Client: My target is protein GrpE from an Acidimicrobiia bacterium: MNEEPLADLADEDQAVEEVAGEQAADEQLQEAGDPQAAGDPQETGDPQEPAPSMDELVAQRDGYLNDLQRVTAEFANYRRKAAERQQETVAMAAADIVEKVLPVLDACDAAVAQGAEDVIPIRDSLFGALEKEGLAKLDDPGATFDPTCHEAVAHEPGEGEAVIAEVLRAGYVWNSRVLRPAMVKVRG

The starting nanobody is: QVQLQESGGGLVQAGGSLRLSCAASGYTSSNNKMGWYRQAPGKEREFVAAIITASLSNYADSVKGRFTISRDNAKNTVYLQMNSLKPEDTAVYYCAAKVRSSGRYAYWGQGTQVTVSS

Structure prediction before any mutation:
């Protein structure tokens, strides 16, 4: 309840740091002079640290605004990229172990194909658990053959581009990585 | 209860475009494989496209280059952008979701008619 989040910089608001003396304006009771300090409003003549003109102050303000906008955009982009990289790292950390589980899914498929219906709920549970974490099945008869995710192991004659006539062994993708291509019969 | 509702079908001239939508309710479509199928009168239902991951989609040869499948996770909706439509594209288009371990989809929409006139 009282435990501070990891942000931990609740006490450091950088905007505060220059604080130490930035509001020097307060000691400047000369202000009555400043607005109308009429003070030599003409920055003519005196080269030593003349007061900035209104145009110079506006330009400086606009420059600071531009810098703030740029730094803000750069920081937002950095955060987005860092989050993307972390998500990818976490998802890929399991890829090798998930790849080792694929033969279990294959064995379940083979058993079901031979009539072992008791295996179906086991296969469904295993696949469902992995699917929630990022597993997808490559099993699309009729799709155009794509060597990045399919492996042709049989061929039948046909016209046009090679298409998947039959999926002989499912392929799998884990969070954007093809763990194993689908073994397919192609037509074409 | 999972429901898939297709929309965006209609009559269009050859060469025209349509965008089909499949809104899912009771099912979060993000990160899950979803697909589009179609069935012309008197023909078997056939594969059109599937979105497998954010960066991997598969298409039937007859639509590759003309159709694009995409997903808007915020709206829980999958789209099929159909360009350069041909009379052969005339069919009822079905959205499918939730691939079971068998490879078959568990949920299907009711379909939306697309008719392409010459």

How does it sit?

Consultant: Every structure and binding outcome here is computed rather than measured. In CDR3, S101 hydrogen-bonds to target R123, D124 and K137, while K98 forms a salt bridge with target E131. CDR1's K33 holds the target's K137 backbone and D140. In CDR2, I52 and T53 rest on target L138 and V173, and Y59's backbone bonds to target T144. Framework F47 covers the target loop at D140, G142 and A143, with binder D61 and K64 beside target T144.

Client: The first step is L56->F + A106->S. L56 grazes target L138 and V173; A106 has no steady contact. Would this variant be preferred?

Consultant: No, the start is predicted to bind far better and remains the parent. The variant has no reliable pose, so contacts cannot explain the loss.

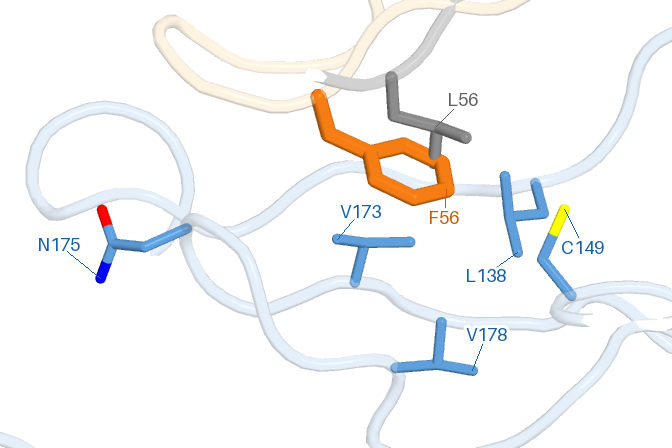
L56->F near target L138, C149 and V173, with the old side chain gray, the new one orange and target residues blue. These views use one predicted model apiece and draw its polar contacts as dashes; some don't hold up in repeat predictions, and the text doesn't count them.

Client: What happens to binding with L56->F + G103->S? G103 lightly touches target K137 and D139.

Consultant: Predicted binding decreases, again without a dependable pose. The shared phenylalanine may be too bulky, but it never appears alone.

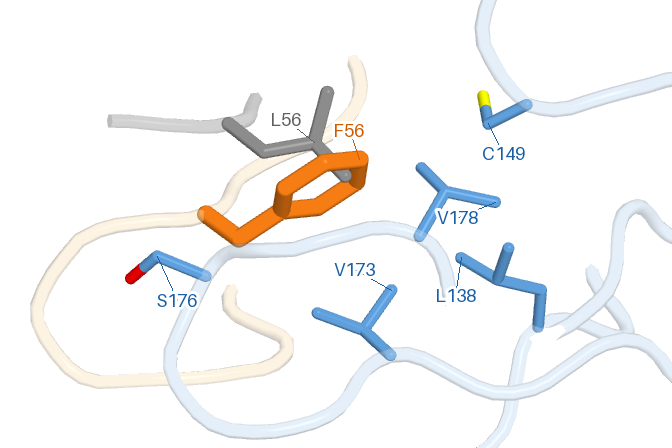
L56->F beside target L138, C149 and V173.

Client: Y59 holds target T144 through its backbone. After Y59->S + G103->S, does the binder attach better?

Consultant: No, it is expected to attach far less well. Its placement is uncertain, and since serine could make the same backbone bonds, the cause is unclear.

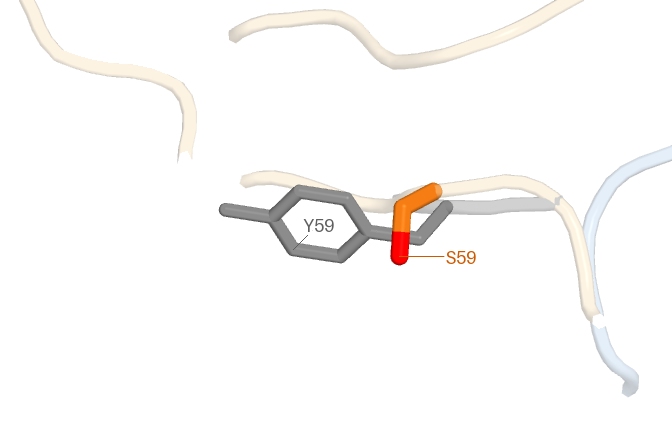
Y59->S laid onto the parent's pose, with no target residue close enough to draw.

Client: Is binding impaired by N32->D + L56->Y? N32 brushes target E131, and L56 skims target L138 and V173.

Consultant: Yes, severely in the prediction, with no trustworthy pose. Aspartate might repel target E131, or tyrosine might fit poorly.

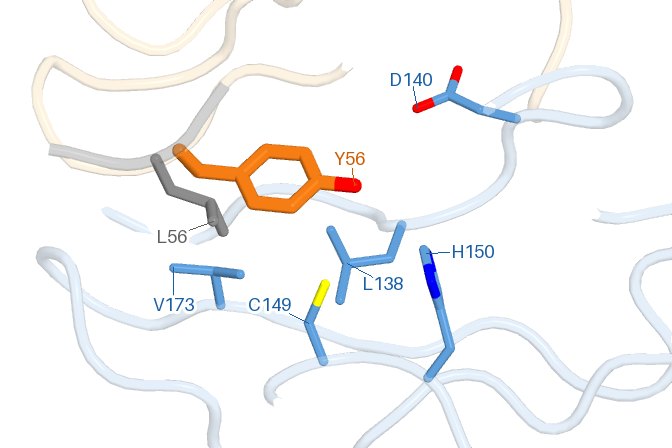
L56->Y near target L138, C149 and H150.

Client: N58 only grazes target L138, D140, A143, C149 and H150, while K98 pairs with target E131. Would N58->L + K98->R be preferred?

Consultant: Yes, it is predicted to bind far better and becomes the parent. L58 packs against target D140, A143 and H150, and R98 keeps the salt bridge. Leucine probably fills a patch that polar asparagine covers loosely, though arginine may contribute too.

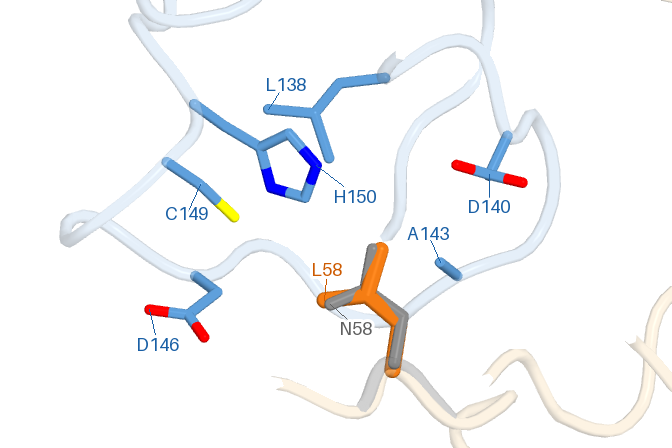
N58->L among target D140, A143 and H150.

Client: In this parent, N31 touches target G134 and hydrogen-bonds to target N175; G103 skims target K137 and D139. What does N31->I + G103->S do?

Consultant: Modelled binding decreases. I31 has no steady contact, S103 just reaches target R123, and binder K33 loses its bond to target K137. Removing asparagine's hydrogen bond may be part of the cost.

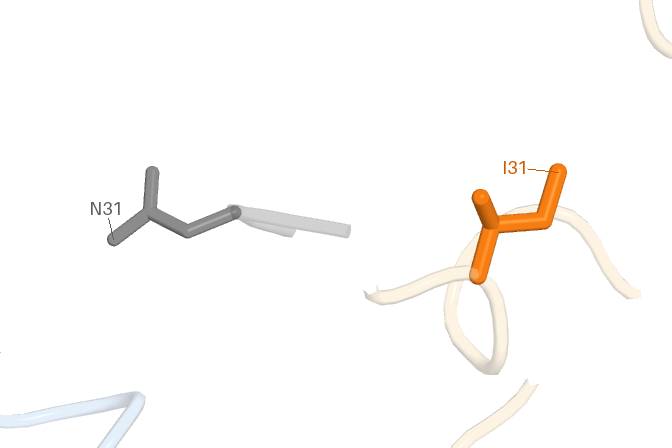
N31->I with the parent laid onto the new pose and no target residue close enough to draw.

Client: L56 now rests on target C149, and R98 pairs with target E131. Does L56->Y + R98->H attach better?

Consultant: No, less well by prediction. Y56 hydrogen-bonds to target T148 and packs against C149, V173 and V178, but H98 offers target E131 only a hydrogen bond. Losing the charge pair may outweigh the added packing.

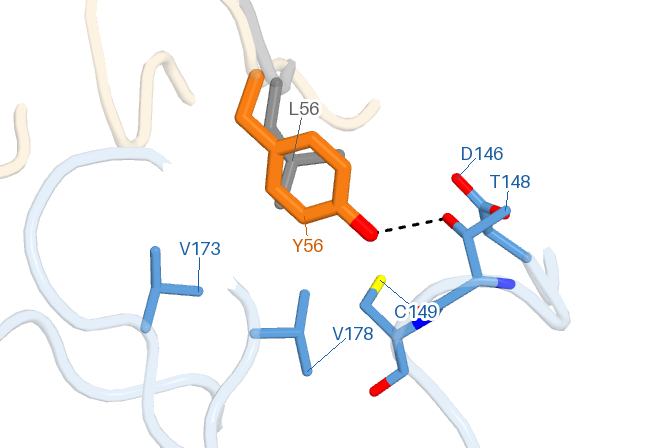
L56->Y beside target T148, C149, V173 and V178.

Client: N32 lies against target E131; S102 grazes target R123, K137 and D139. Is binding impaired by N32->H + S102->Y?

Consultant: No, predicted binding is preserved, and the parent stays. H32 hydrogen-bonds to target E131, and Y102 to target D109, Y172 and K137. Binder S101 loses target R123, however, so gains and losses may cancel.

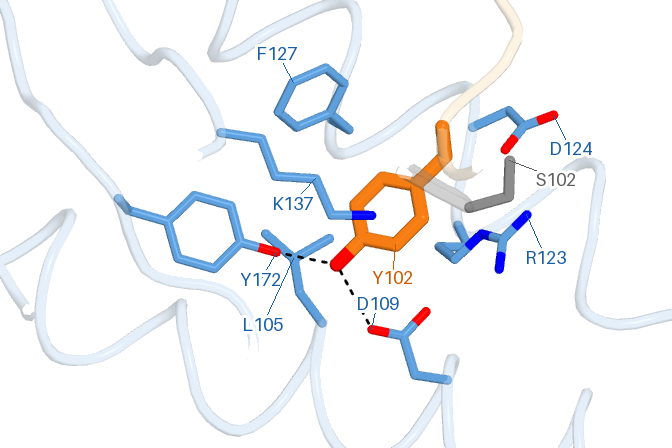
S102->Y among target D109, R123, K137 and Y172.

Client: S101 bonds to target R123, D124 and K137 and touches F127; Y105 hardly meets target D140. Would S101->Y + Y105->F be preferred?

Consultant: No, the parent is computed to bind far better. Y101 reaches target D109 but gives up the hydrogen bonds to R123 and D124, while F105 remains peripheral. A small hydroxyl side chain seems to suit this helix better than a large ring.

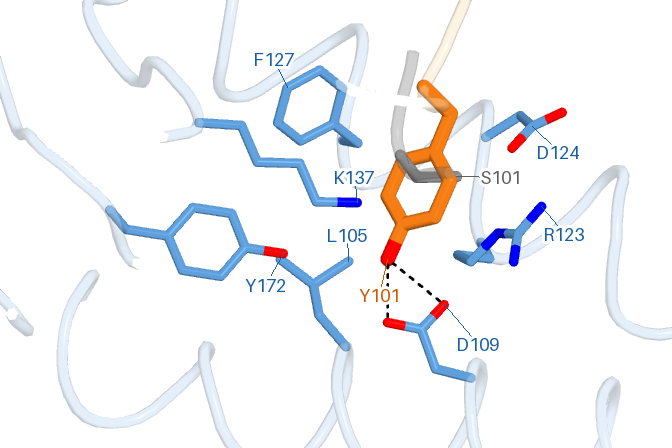
S101->Y near target D109, R123, D124 and F127.

Client: L58 covers target D140, A143 and H150; R100 brushes target F127 and K137. What happens with L58->T + R100->S?

Consultant: Predicted binding falls sharply. T58 scarcely reaches target D140 and A143, and S100 only grazes target D124. Threonine is probably too short to replace leucine's packing, though losing a positive charge could also matter.

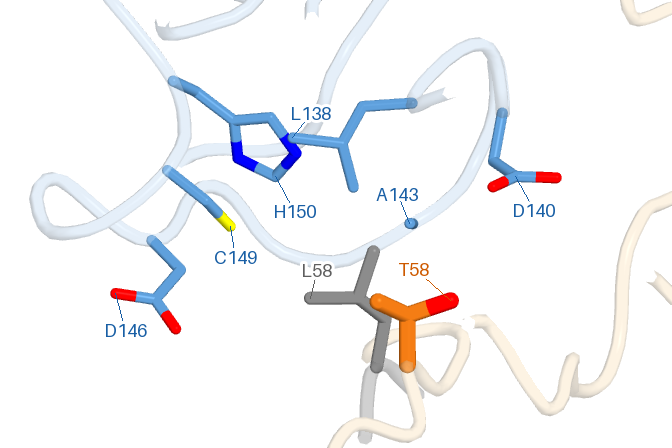
L58->T near target D140, A143 and H150.

Client: With L56 on target C149 and S101 bonded to the target helix, does L56->F + S101->V attach better?

Consultant: No, far less well in the model. F56 adds target V173 and V178, but V101 keeps only target F127. The pose shifts, and binder L58 leaves target D140 and A143. Valine's lack of a hydroxyl plausibly loosens the hold on the helix.

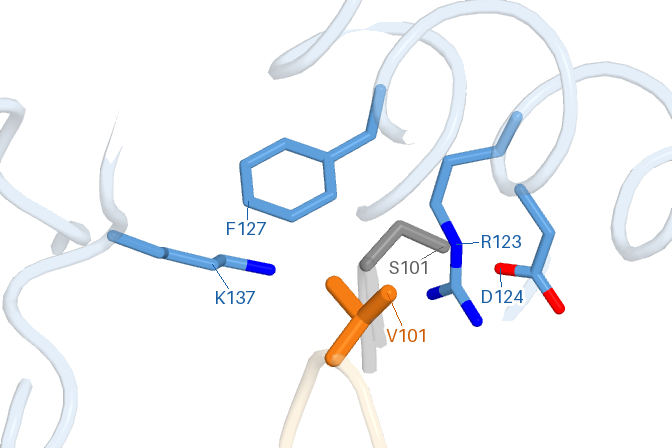
S101->V beside target R123, D124, F127 and K137.

Client: A50 lightly touches target D140, and R98 pairs with target E131. Is binding impaired by A50->K + R98->A?

Consultant: Yes, predicted binding is greatly impaired. K50 forms a salt bridge with target D140, but binder K33 loses both that partner and its bond to target K137. A98 makes no steady contact. The new lysine seems merely to displace an existing one, while the arginine's bridge is forfeited.

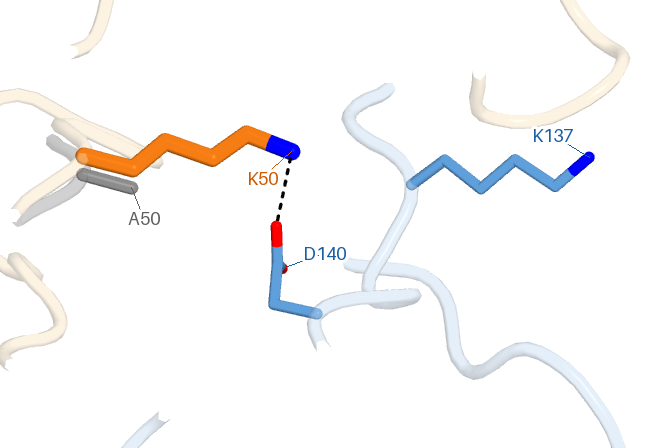
A50->K near target K137 and D140.

Client: A50 and L58 both border target D140. Would A50->R + L58->H be preferred?

Consultant: No, the parent is expected to bind far better. No convincing pose emerges, so crowding around target D140 is only a guess.

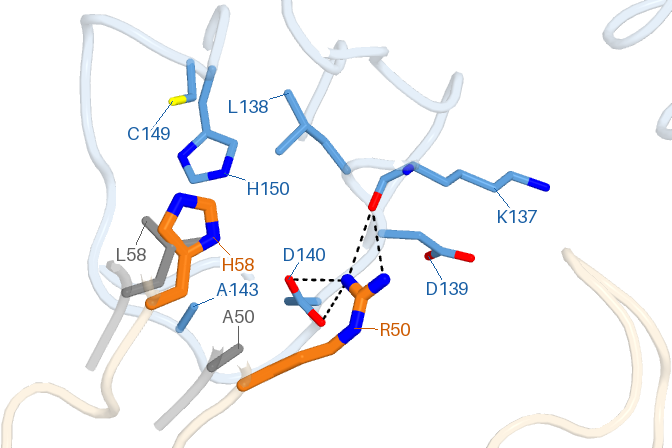
A50->R + L58->H near target D140, A143 and H150.

Client: What happens with Y59->H + S102->N? Y59 bonds to target T144, and S102 skims target R123, K137 and D139.

Consultant: Computed binding stays put, as does the parent. H59 keeps the backbone bonds and N102 the same faint contacts, suggesting that tyrosine itself is not essential at 59.

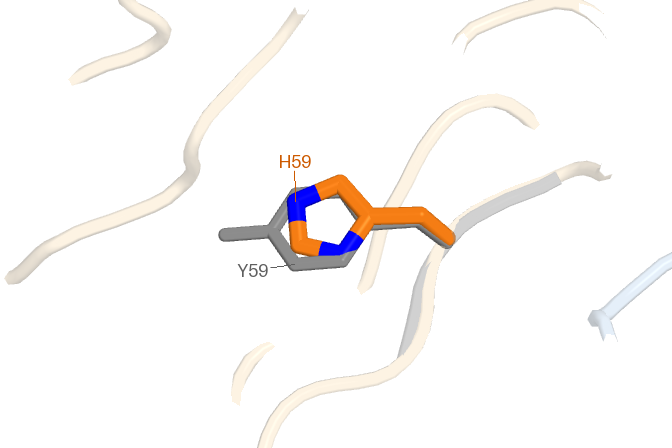
Y59->H, with no target residue close enough to draw.

Client: L58->G + S102->E changes the leucine on target D140, A143 and H150 and the serine near target D139. Does it attach better?

Consultant: No, it is predicted to attach far less well, with no settled pose. Glycine presumably sacrifices the packing, and glutamate may be unwelcome near the target's aspartates.

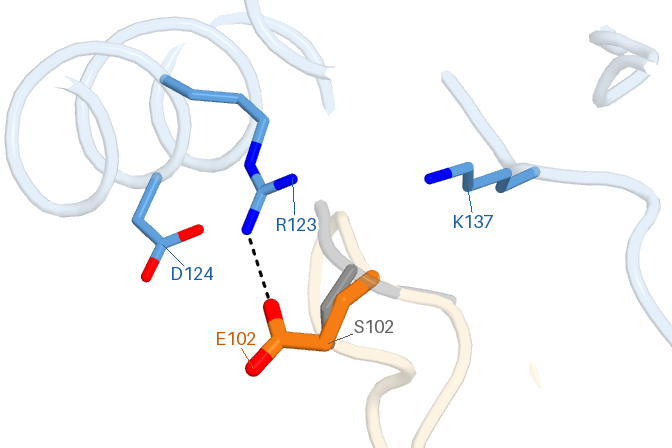
S102->E near target R123, D124 and K137.

Client: Is binding impaired by A50->Q + S101->N? A50 grazes target D140, while S101 bonds to target R123, D124 and K137.

Consultant: Yes, heavily, according to the prediction. Both side chains grow and might crowd their sites, but the pose is too uncertain to tell.

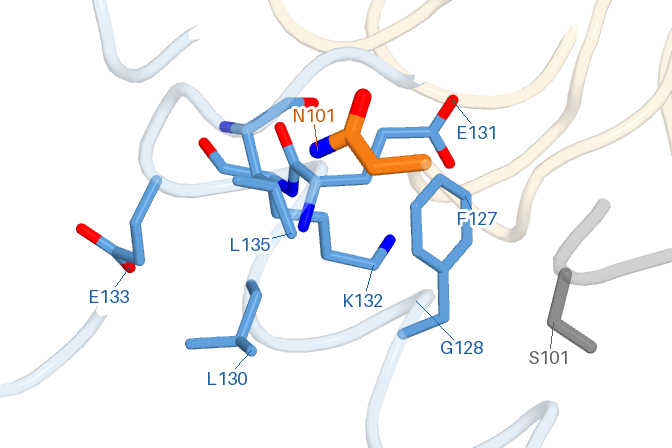
S101->N laid onto the parent's pose, with target F127, G128 and E131.

Client: I52 sits on target L138 and V173, and Y59 bonds to target T144. Would I52->L + Y59->G be preferred?

Consultant: No, the parent binds better in the model. L52 touches target A136 and L138, G59 retains the backbone bonds, and binder L58 loses target H150. Altered packing or glycine's flexibility could be responsible.

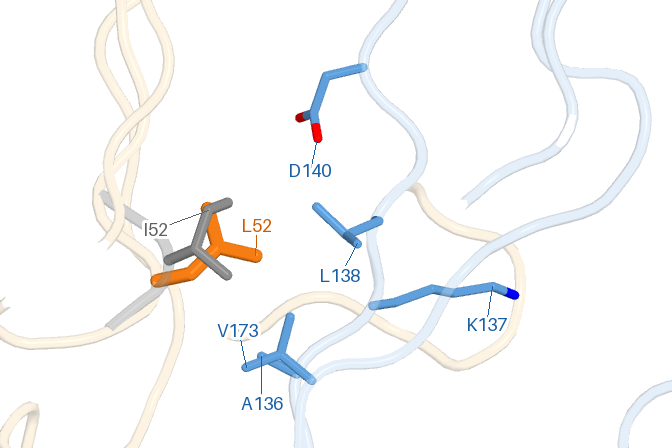
I52->L beside target A136, L138 and V173.

Client: N32 rests against target E131, and V99 against target K137. What happens with N32->R + V99->E?

Consultant: Predicted binding increases, making this the parent. R32 packs against target E131 and E99 against target K137. Those opposite charges may help, although neither forms a salt bridge and E99 lies near the target's acidic D139 and D140. Binder Y27 gains a hydrogen bond to target E131, R98 bonds to target D124's backbone, and R100 forms a salt bridge with that aspartate. This rearrangement may outweigh binder S101 losing target R123; neither mutation can be credited alone.

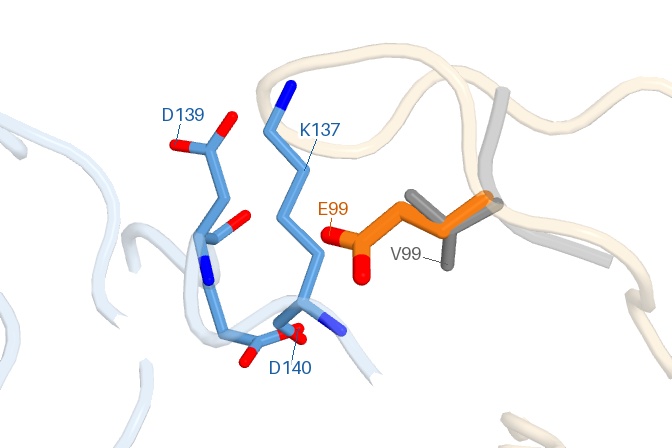
V99->E near target K137, D139 and D140.

Client: Which design is best overall?

Consultant: The one carrying N32->R + N58->L + K98->R + V99->E, which has a confidently modelled interface and is predicted to bind far better than the start: QVQLQESGGGLVQAGGSLRLSCAASGYTSSNRKMGWYRQAPGKEREFVAAIITASLSLYADSVKGRFTISRDNAKNTVYLQMNSLKPEDTAVYYCAARERSSGRYAYWGQGTQVTVSS

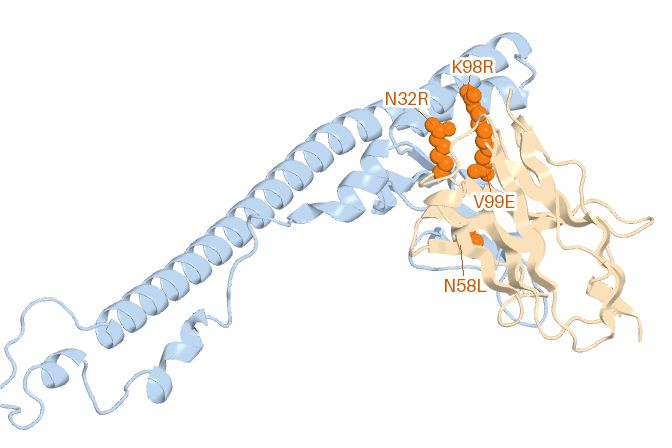
The final complex, with the target pale blue, the binder pale orange and side chains that differ from the start as orange spheres.

Client: What does this target want from a binder?

Consultant: The predictions favor hydrophobic packing from binder F47, I52, L56 and L58 across target L138, A143, C149, H150 and V173. They favor positive side chains facing the target's acids: K33 at D140, R32 at E131, and R98 and R100 at D124. Binder E99 is accommodated against target K137. Binder position 59 holds target T144 through its backbone, with tyrosine or histidine both acceptable.

Because mutations come in pairs, individual blame is tentative. Still, the predictions disfavor variants with aromatics at binder position 56, larger residues at 50 or 101, small or polar residues at 58, or no positive charge at 98. They favor keeping the hydrophobic patch covered and the target's acids paired over simply adding contacts.